The target is a PepSY domain-containing protein from Planctomycetota, or possibly one domain of it.

Target sequence: MRAMMTALLLSLSALALTGCGGKKEQKTTMELKDVPPEIMKVAKEKLPGVTFDAAYKEPNGDYELRGKDKTGKIREIDIKPDGTVGEIE

Starting nanobody, numbered sequentially rather than by an antibody scheme: QVQLVESGGGLVQAGGSLRLSCGASGTISSLLSLGWYRQASGKQRELVASIISDDSINYADSVKGRFTISRDNAKNTVYLQMNSLKPEDTAVYYCKAKYEGPLYLIDYWGQGTQVTVSS

Backbone model:
């Protein structure tokens, strides 16, 4: 009796998976000063010569840092909270 | 709002070629970047190739010399020509578009197209 009522309340997990593929992921702006120093250190080591001017918090908890290189081209790097580099663009 | 639809995936033997297409429902000329990503079973999604707004192109090291990204702004379409395919290229391939707003970045993802390379 009691198990059937609790199972019905968990059906909401399927809503988090609507739009399998074809998704929109919005990243929230954050201040550069709020990026943990160890994350900023990794970013500078991986993209030397880039002047970072923007930071974002991804929905999965990762950081995205963006800036311009010496030629003015946009560069981006994704870094996990543990310092692991995800993507460089 | 941008919607992305991938096509051109399928089964191919090693050494073969495929051309992926990604059609966009909105204009792509104002986007920050367009790119292709792939996710093999049990692995994290990885960049394959991207074109950014200044037309510079980036490739993953594993595909350099074999894959070519291009776009046709008049058709709102980005392409990935994949040559000399290897079993290691087997993955779901996703198109991504990045839009920069005043307070946020938005990544738009397609639904993906399966590429399977048999040995």
């Amino acid at each position: 009796m009691r198990a059937m009522m609790t199972a019905l309340l968990l059906s909401l997990s399927a809503l988090a998976l609507t739009g399998c593929g074809g998704k929109k992921e919005q990243k929230t702006t954050m201040e550069l000063k709020d990026v943990p120093p160890e994350i900023m250190k990794v970013a500078k080591e991986k993209l030397p010569g880039v002047t970072f001017d923007a930071a974002y918090k991804e929905p999965n908890g990762d950081y995205e840092l963006r800036g311009k290189d010496k030629t003015g081209k946009i560069r981006e790097i994704d870094i996990k909270p543990d310092g692991t580099v995800g993507e460089i663009e | 709002q941008v919607q992305l639809v991938e096509s051109g995936g399928g089964l191919v033997q090693a050494g073969g070629s495929l051309r992926l297409s990604c059609g966009a429902s909105g204009t792509i000329s104002s986007l920050l970047s367009l790119g292709w990503y792939r996710q093999a079973s049990g692995k994290q999604r990885e960049l394959v190739a991207s074109i950014i707004s200044d037309d510079s192109i980036n490739y993953a090291d594993s595909v350099k010399g074999r894959f070519t990204i291009s776009r046709d702004n008049a058709k709102n379409t980005v392409y990935l020509q994949m040559n000399s395919l290897k079993p290691e290229d087997t993955a779901v391939y996703y198109c991504k578009a990045k839009y920069e707003g005043p307070l946020y970045l938005i990544d738009y993802w397609g639904q993906g197209t399966q590429v399977t390379v048999s040995s």

All structures here are predictions, and each binding outcome was computed from them rather than measured.

## Candidate 1: K96A and E100D

Replacing two charged residues in the nanobody's CDR3, through K96A and E100D, lowered predicted affinity. The pair removed a positive charge and shortened an acidic side chain. Neither this candidate nor the starting design could be placed reliably on the target, so no contact explained the result. The starting design remained the baseline, the best design so far.

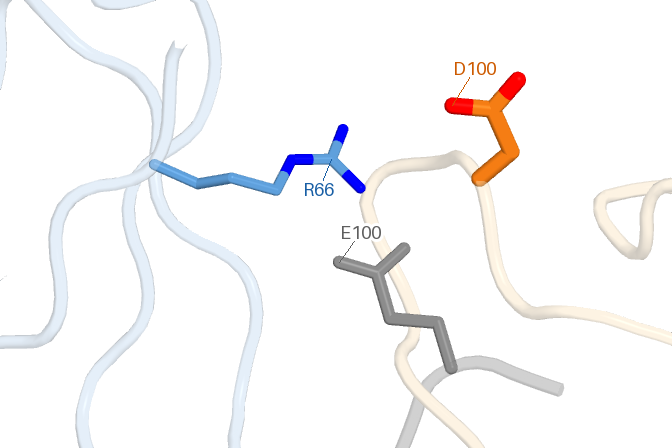
E100D near target R66, with the old binder overlaid on the new pose, the old side chain gray, the new one orange and target residues blue. Throughout, dashed lines are the polar contacts of just the one model drawn; the text follows the consensus of the predictions, so the two can differ.

## Candidate 2: L32F and E100P

L32F in CDR1, combined with E100P, underperformed in silico. One replacement added aromatic bulk, while the other traded a charge for a backbone constraint. The binding mode stayed uncertain, and both were dropped.

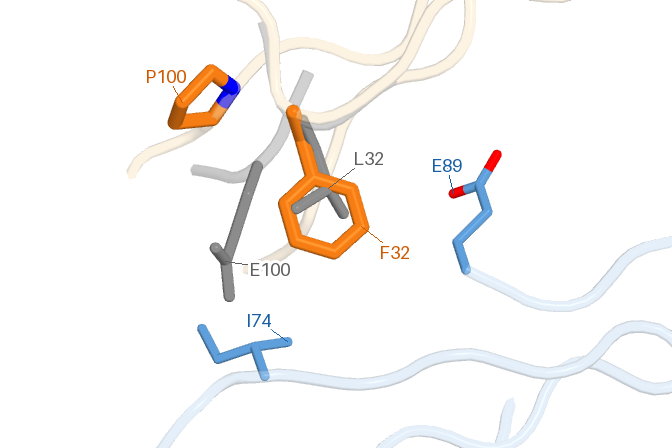
L32F and E100P with target I74 and E89, the old binder overlaid on the new pose.

## Candidate 3: K98N

With K98N in CDR3, predicted affinity was lower. A long, positive side chain became short and neutral, but without a dependable pose the loss could not be traced to a contact.

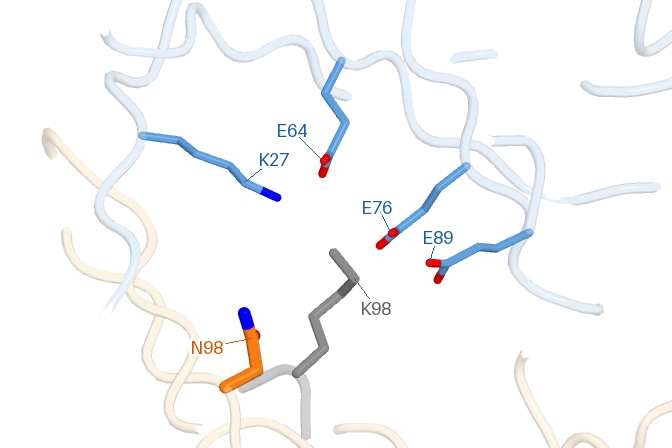
K98N with target K27, E64, E76 and E89.

## Candidate 4: K96P

K96P underperformed the baseline in silico. Proline removes both the lysine's charge and a backbone hydrogen-bond donor. Either might have mattered, but the complex was too uncertain to tell.

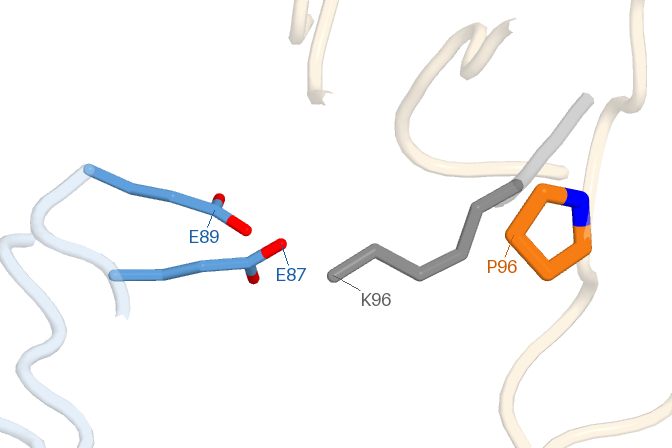
K96P with target E87 and E89.

## Candidate 5: L32D and S50G

Pairing L32D with S50G in CDR2 gave lower predicted affinity. The replacements put an acid in place of a hydrophobic residue and removed a small hydroxyl side chain. No trustworthy pose emerged, and the baseline stood.

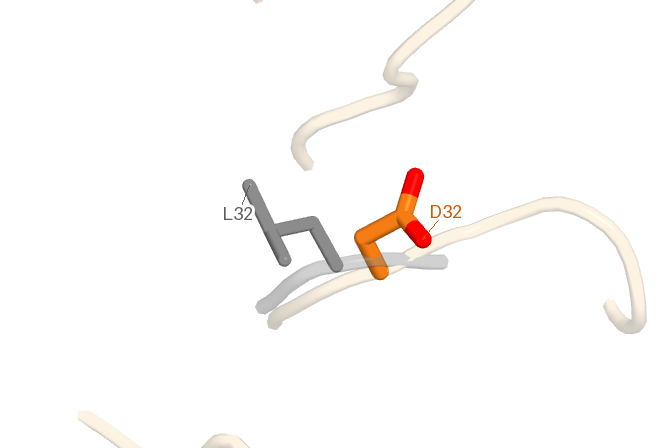
L32D, the old binder overlaid on the new pose, with no target residue near enough to draw.

## Candidate 6: S53D

S53D in CDR2 left predicted affinity about the same. The candidate could be placed on the target, but its new aspartate only grazed target I74, a hydrophobic residue with little to offer a charge. It was not kept.

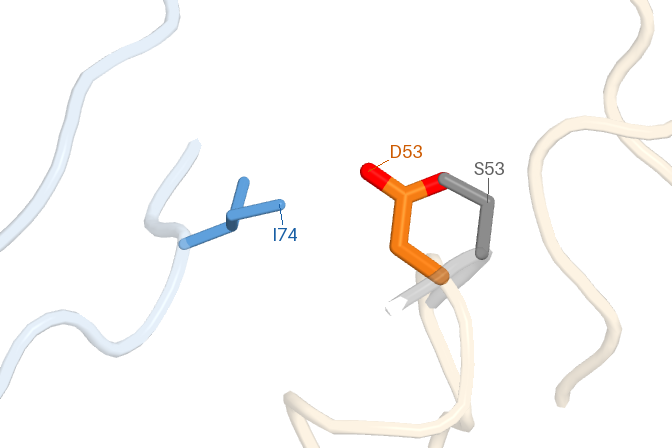
S53D with target I74, the old binder overlaid on the new pose.

## Candidate 7: I52Y

With I52Y in CDR2, predicted affinity was far higher. Whereas the baseline had no reliable pose, the tyrosine lay against target I74 and E76 and hydrogen-bonded to target E76 and E89. Tyrosine seems suited to this mixed patch, since its ring can cover nonpolar surface while its hydroxyl reaches the carboxylates. This candidate became the baseline.

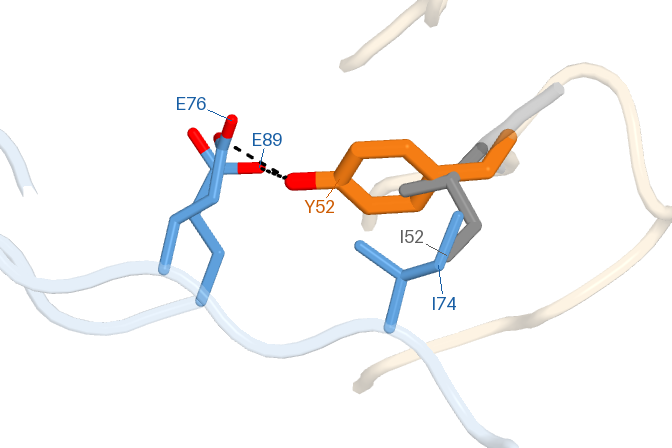
I52Y with target I74, E76 and E89, the old binder overlaid on the new pose.

## Candidate 8: K98P

K98P underperformed the new baseline in silico by a wide margin. Binder K98 had formed salt bridges with target E64 and E76, despite lying near the positive target K27. With proline, the complex could no longer be modelled with confidence. Losing both bridges was a likely cause, although a distorted CDR3 may have contributed.

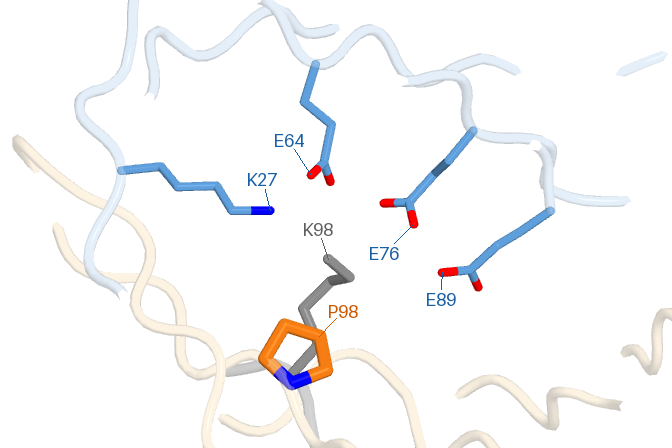
K98P overlaid on the earlier pose, with target K27, E64, E76 and E89.

## Candidate 9: L32E and K98Q

Predicted affinity was lower for L32E with K98Q. The glutamate preserved the leucine's packing against target R66 and added a salt bridge to it. The neutral glutamine, however, only brushed target K27, E64, R66 and E76. One new bridge may not have repaid the two lost, though the replacements were not tested separately.

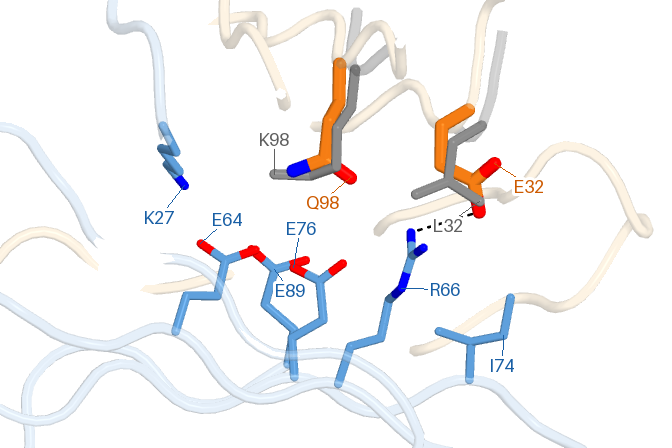
K98Q and L32E with target K27, E64, R66, I74, E76 and E89.

## Candidate 10: Y52I and D107I

The reversion Y52I, together with D107I in CDR3, made predicted affinity much lower. Binder I52 touched only target I74, giving up the tyrosine's hydrogen bonds. Binder I107 kept a backbone bond to target E25 but exchanged a salt bridge with target K27 for simple packing. Binder S50 also lost its bond to target E89, and binder S56 lost contacts with target K73 and I74. Candidate 7 suggested that the reversion could explain much of the drop, leaving the effect of D107I unclear.

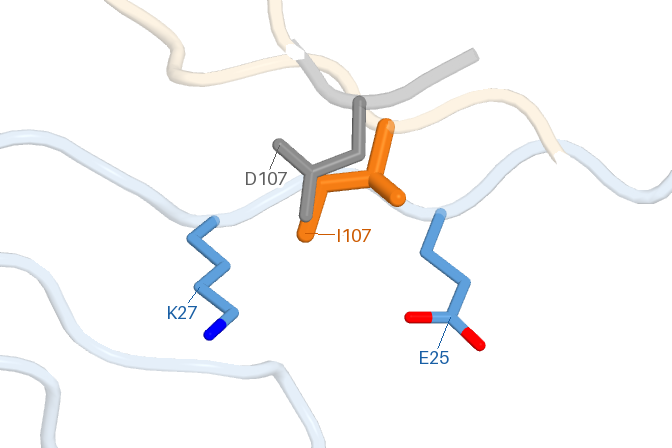
D107I with target E25 and K27.

## Candidate 11: S50H

On its own, S50H underperformed in silico. The serine had hydrogen-bonded to target E89, whereas the histidine merely rested against it. Binder Y52 and N58 also lost contacts with that glutamate, and binder Y37 with target E87. The larger ring probably crowded a closely fitted polar network, and serine stayed.

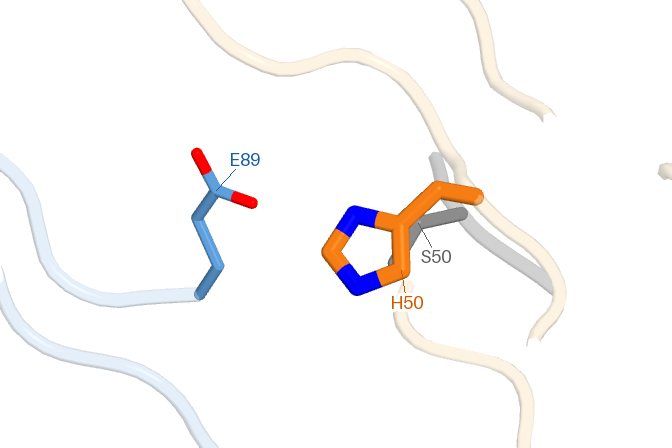
S50H with target E89.

## Candidate 12: Y52L

Y52L gave far lower predicted affinity. Like isoleucine, leucine packed against target I74 but could not hydrogen-bond to target E76 or E89. Elsewhere, binder Y37 and K98 lost packing, and binder W109 traded a backbone bond with target G22 for packing against K23. Hydrophobic contact alone thus appeared insufficient at position 52.

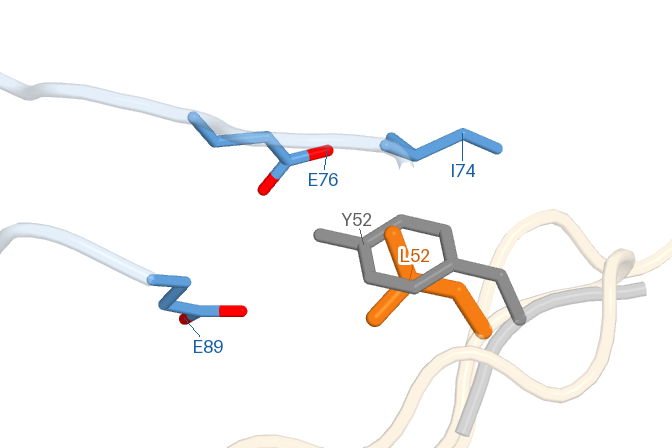
Y52L with target I74, E76 and E89.

## Candidate 13: D54N and L103G

D54N in CDR2 and L103G in CDR3 together outperformed the baseline in silico. The asparagine retained packing against target I74 and added a hydrogen bond to the backbone of target G72. Position 103 held target T29 through its backbone both before and after, so the leucine side chain seemed dispensable. The gain could not be assigned to either replacement, and both entered the baseline.

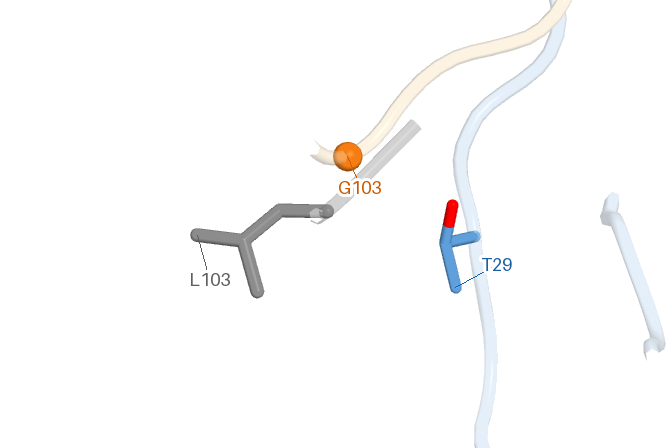
L103G with target T29.

## Candidate 14: S53N

Predicted affinity was higher with S53N. Neither serine nor asparagine touched the target consistently, so the contacts did not explain the gain. The replacement was carried forward.

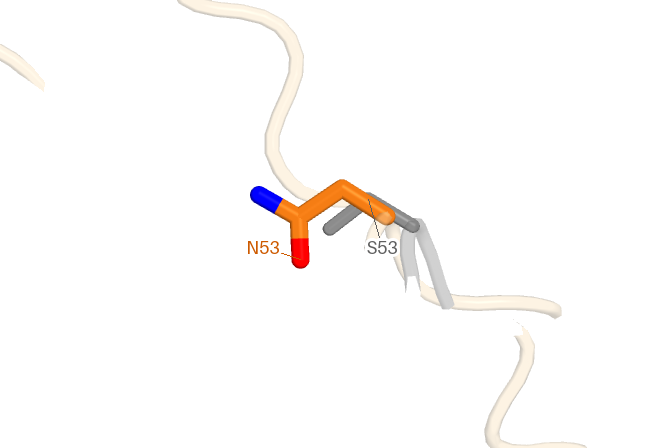
S53N, with no target residue near enough to draw.

## Candidate 15: S56R and G103P

The candidate carrying S56R in CDR2 and G103P underperformed in silico. Binder S56 had nestled against target K73 and I74 and bonded to the I74 backbone. Arginine instead reached the backbone of target T71 and lay along G72 and K73, while binder N54 and N58 lost contacts. Proline preserved the backbone pairing with target T29, and binder Y104 gained packing against target Q26. The losses clustered in CDR2, which suggested, without isolating it, a cost from the bulkier arginine.

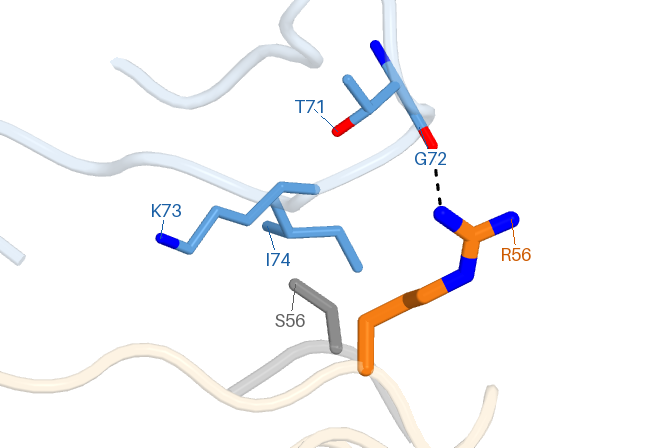
S56R with target T71, G72, K73 and I74.

## Candidate 16: S50T and G103S

Combining S50T with G103S lowered predicted affinity. Threonine scarcely reached target E89, losing the serine's hydrogen bond despite having its own hydroxyl, and binder S56 lost packing against target I74. Binder S103 maintained the pairing with target T29, and binder Y104 again met target Q26. Even an extra methyl group may fit poorly at position 50, though the second replacement left that uncertain.

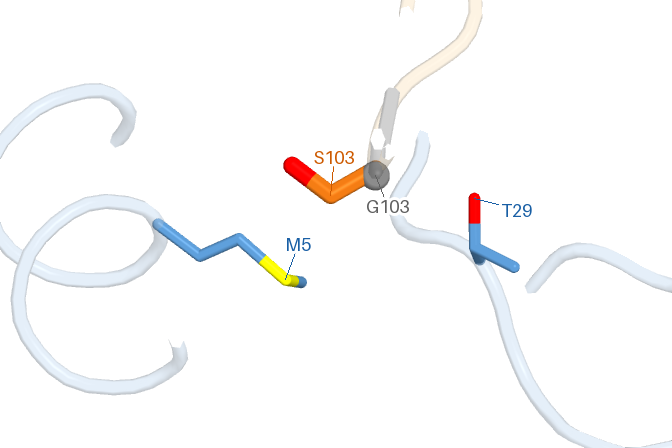
G103S with target M5 and T29, the old binder overlaid on the new pose.

## Candidate 17: L105S and Y108D

Two CDR3 replacements, L105S and Y108D, underperformed in silico. Serine kept the backbone bond to target K27 and contact with target Y56, but lost the leucine's packing against K27. Aspartate stayed against target K24, as the tyrosine had, and added a salt bridge, while binder Y104 gained contact with target Q26. These additions may not have offset the smaller nonpolar surface.

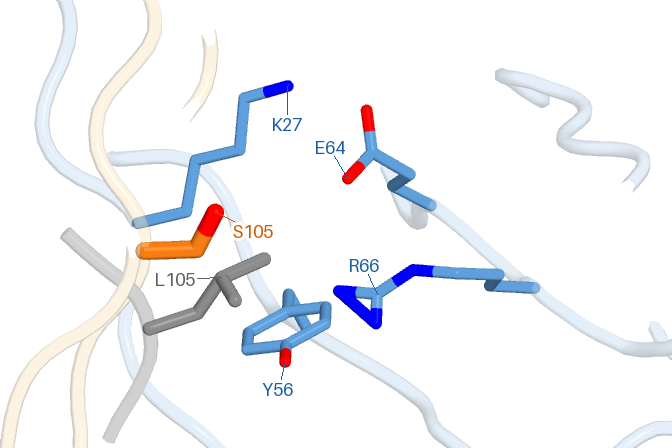
L105S with target K27, Y56, E64 and R66.

## Candidate 18: L32E and K98Y

With L32E and K98Y, predicted affinity was far lower. In the baseline, binder L32 had lain against target R66 and binder K98 had bridged target E64 and E76, but this candidate had no reliable pose. L32E had allowed a pose in candidate 9, so a bulky, uncharged residue at position 98 was the likelier cause. Neither replacement was kept.

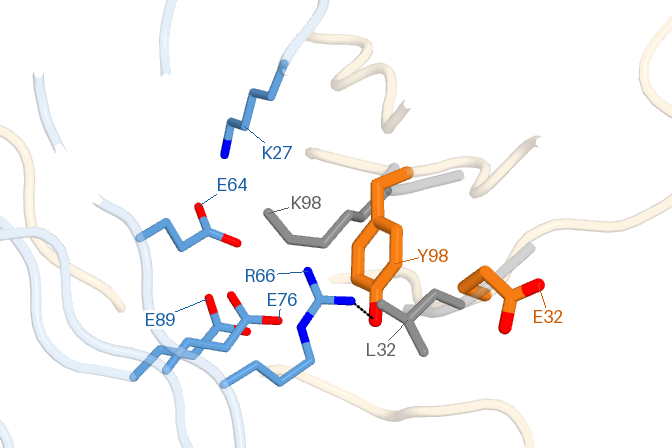
K98Y and L32E with target K27, E64, R66, E76 and E89.

## The resulting design

Candidate 14 was the best overall. It carried I52Y, S53N, D54N and L103G, and its predicted affinity was far higher than that of the starting nanobody. Its interface was modelled with moderate confidence.

Final sequence: QVQLVESGGGLVQAGGSLRLSCGASGTISSLLSLGWYRQASGKQRELVASIYNNDSINYADSVKGRFTISRDNAKNTVYLQMNSLKPEDTAVYYCKAKYEGPGYLIDYWGQGTQVTVSS

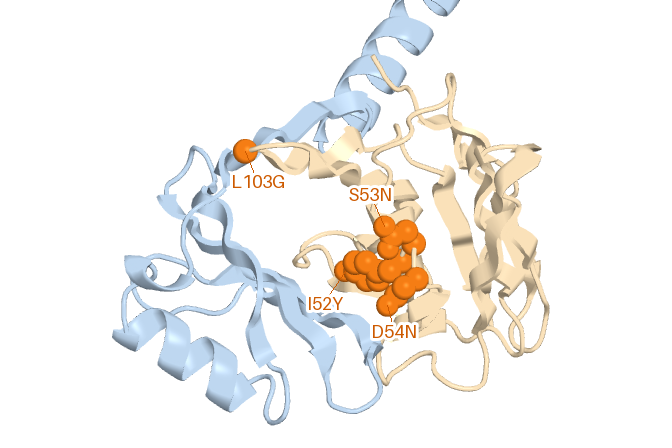
The final complex, with the target pale blue, the binder pale orange and side chains that differ from the start as orange spheres.

The predictions favor a binder that meets the target's acidic strands with hydrogen-bond donors and positive charges. The clearest preference is for tyrosine at binder position 52, covering target I74 while bonding to E76 and E89. Lysine at binder position 98 pairs with target E64 and E76, and every candidate that replaced it underperformed in silico. Binder Y37, S50 and K96 converge on target E89, while binder R45 pairs with target E87 and binder E100 with target R66.

In CDR3 and just beyond it, the models favor backbone pairing of binder positions 103, 105, 107 and 109 with the target strand from G22 to T29. Glycine suffices at 103, while larger side chains at 105, 106 and 108 supply packing, as leucine does at 32. In CDR2, they favor small serines at 50 and 56 and asparagines at 53 and 54, although the evidence for 54 and 56 comes from paired replacements.

The predictions argue against aliphatic residues at binder position 52, extra bulk at 50 and loss of the lysines at 96 or 98. They also discourage pursuing a new salt bridge at the expense of existing contacts.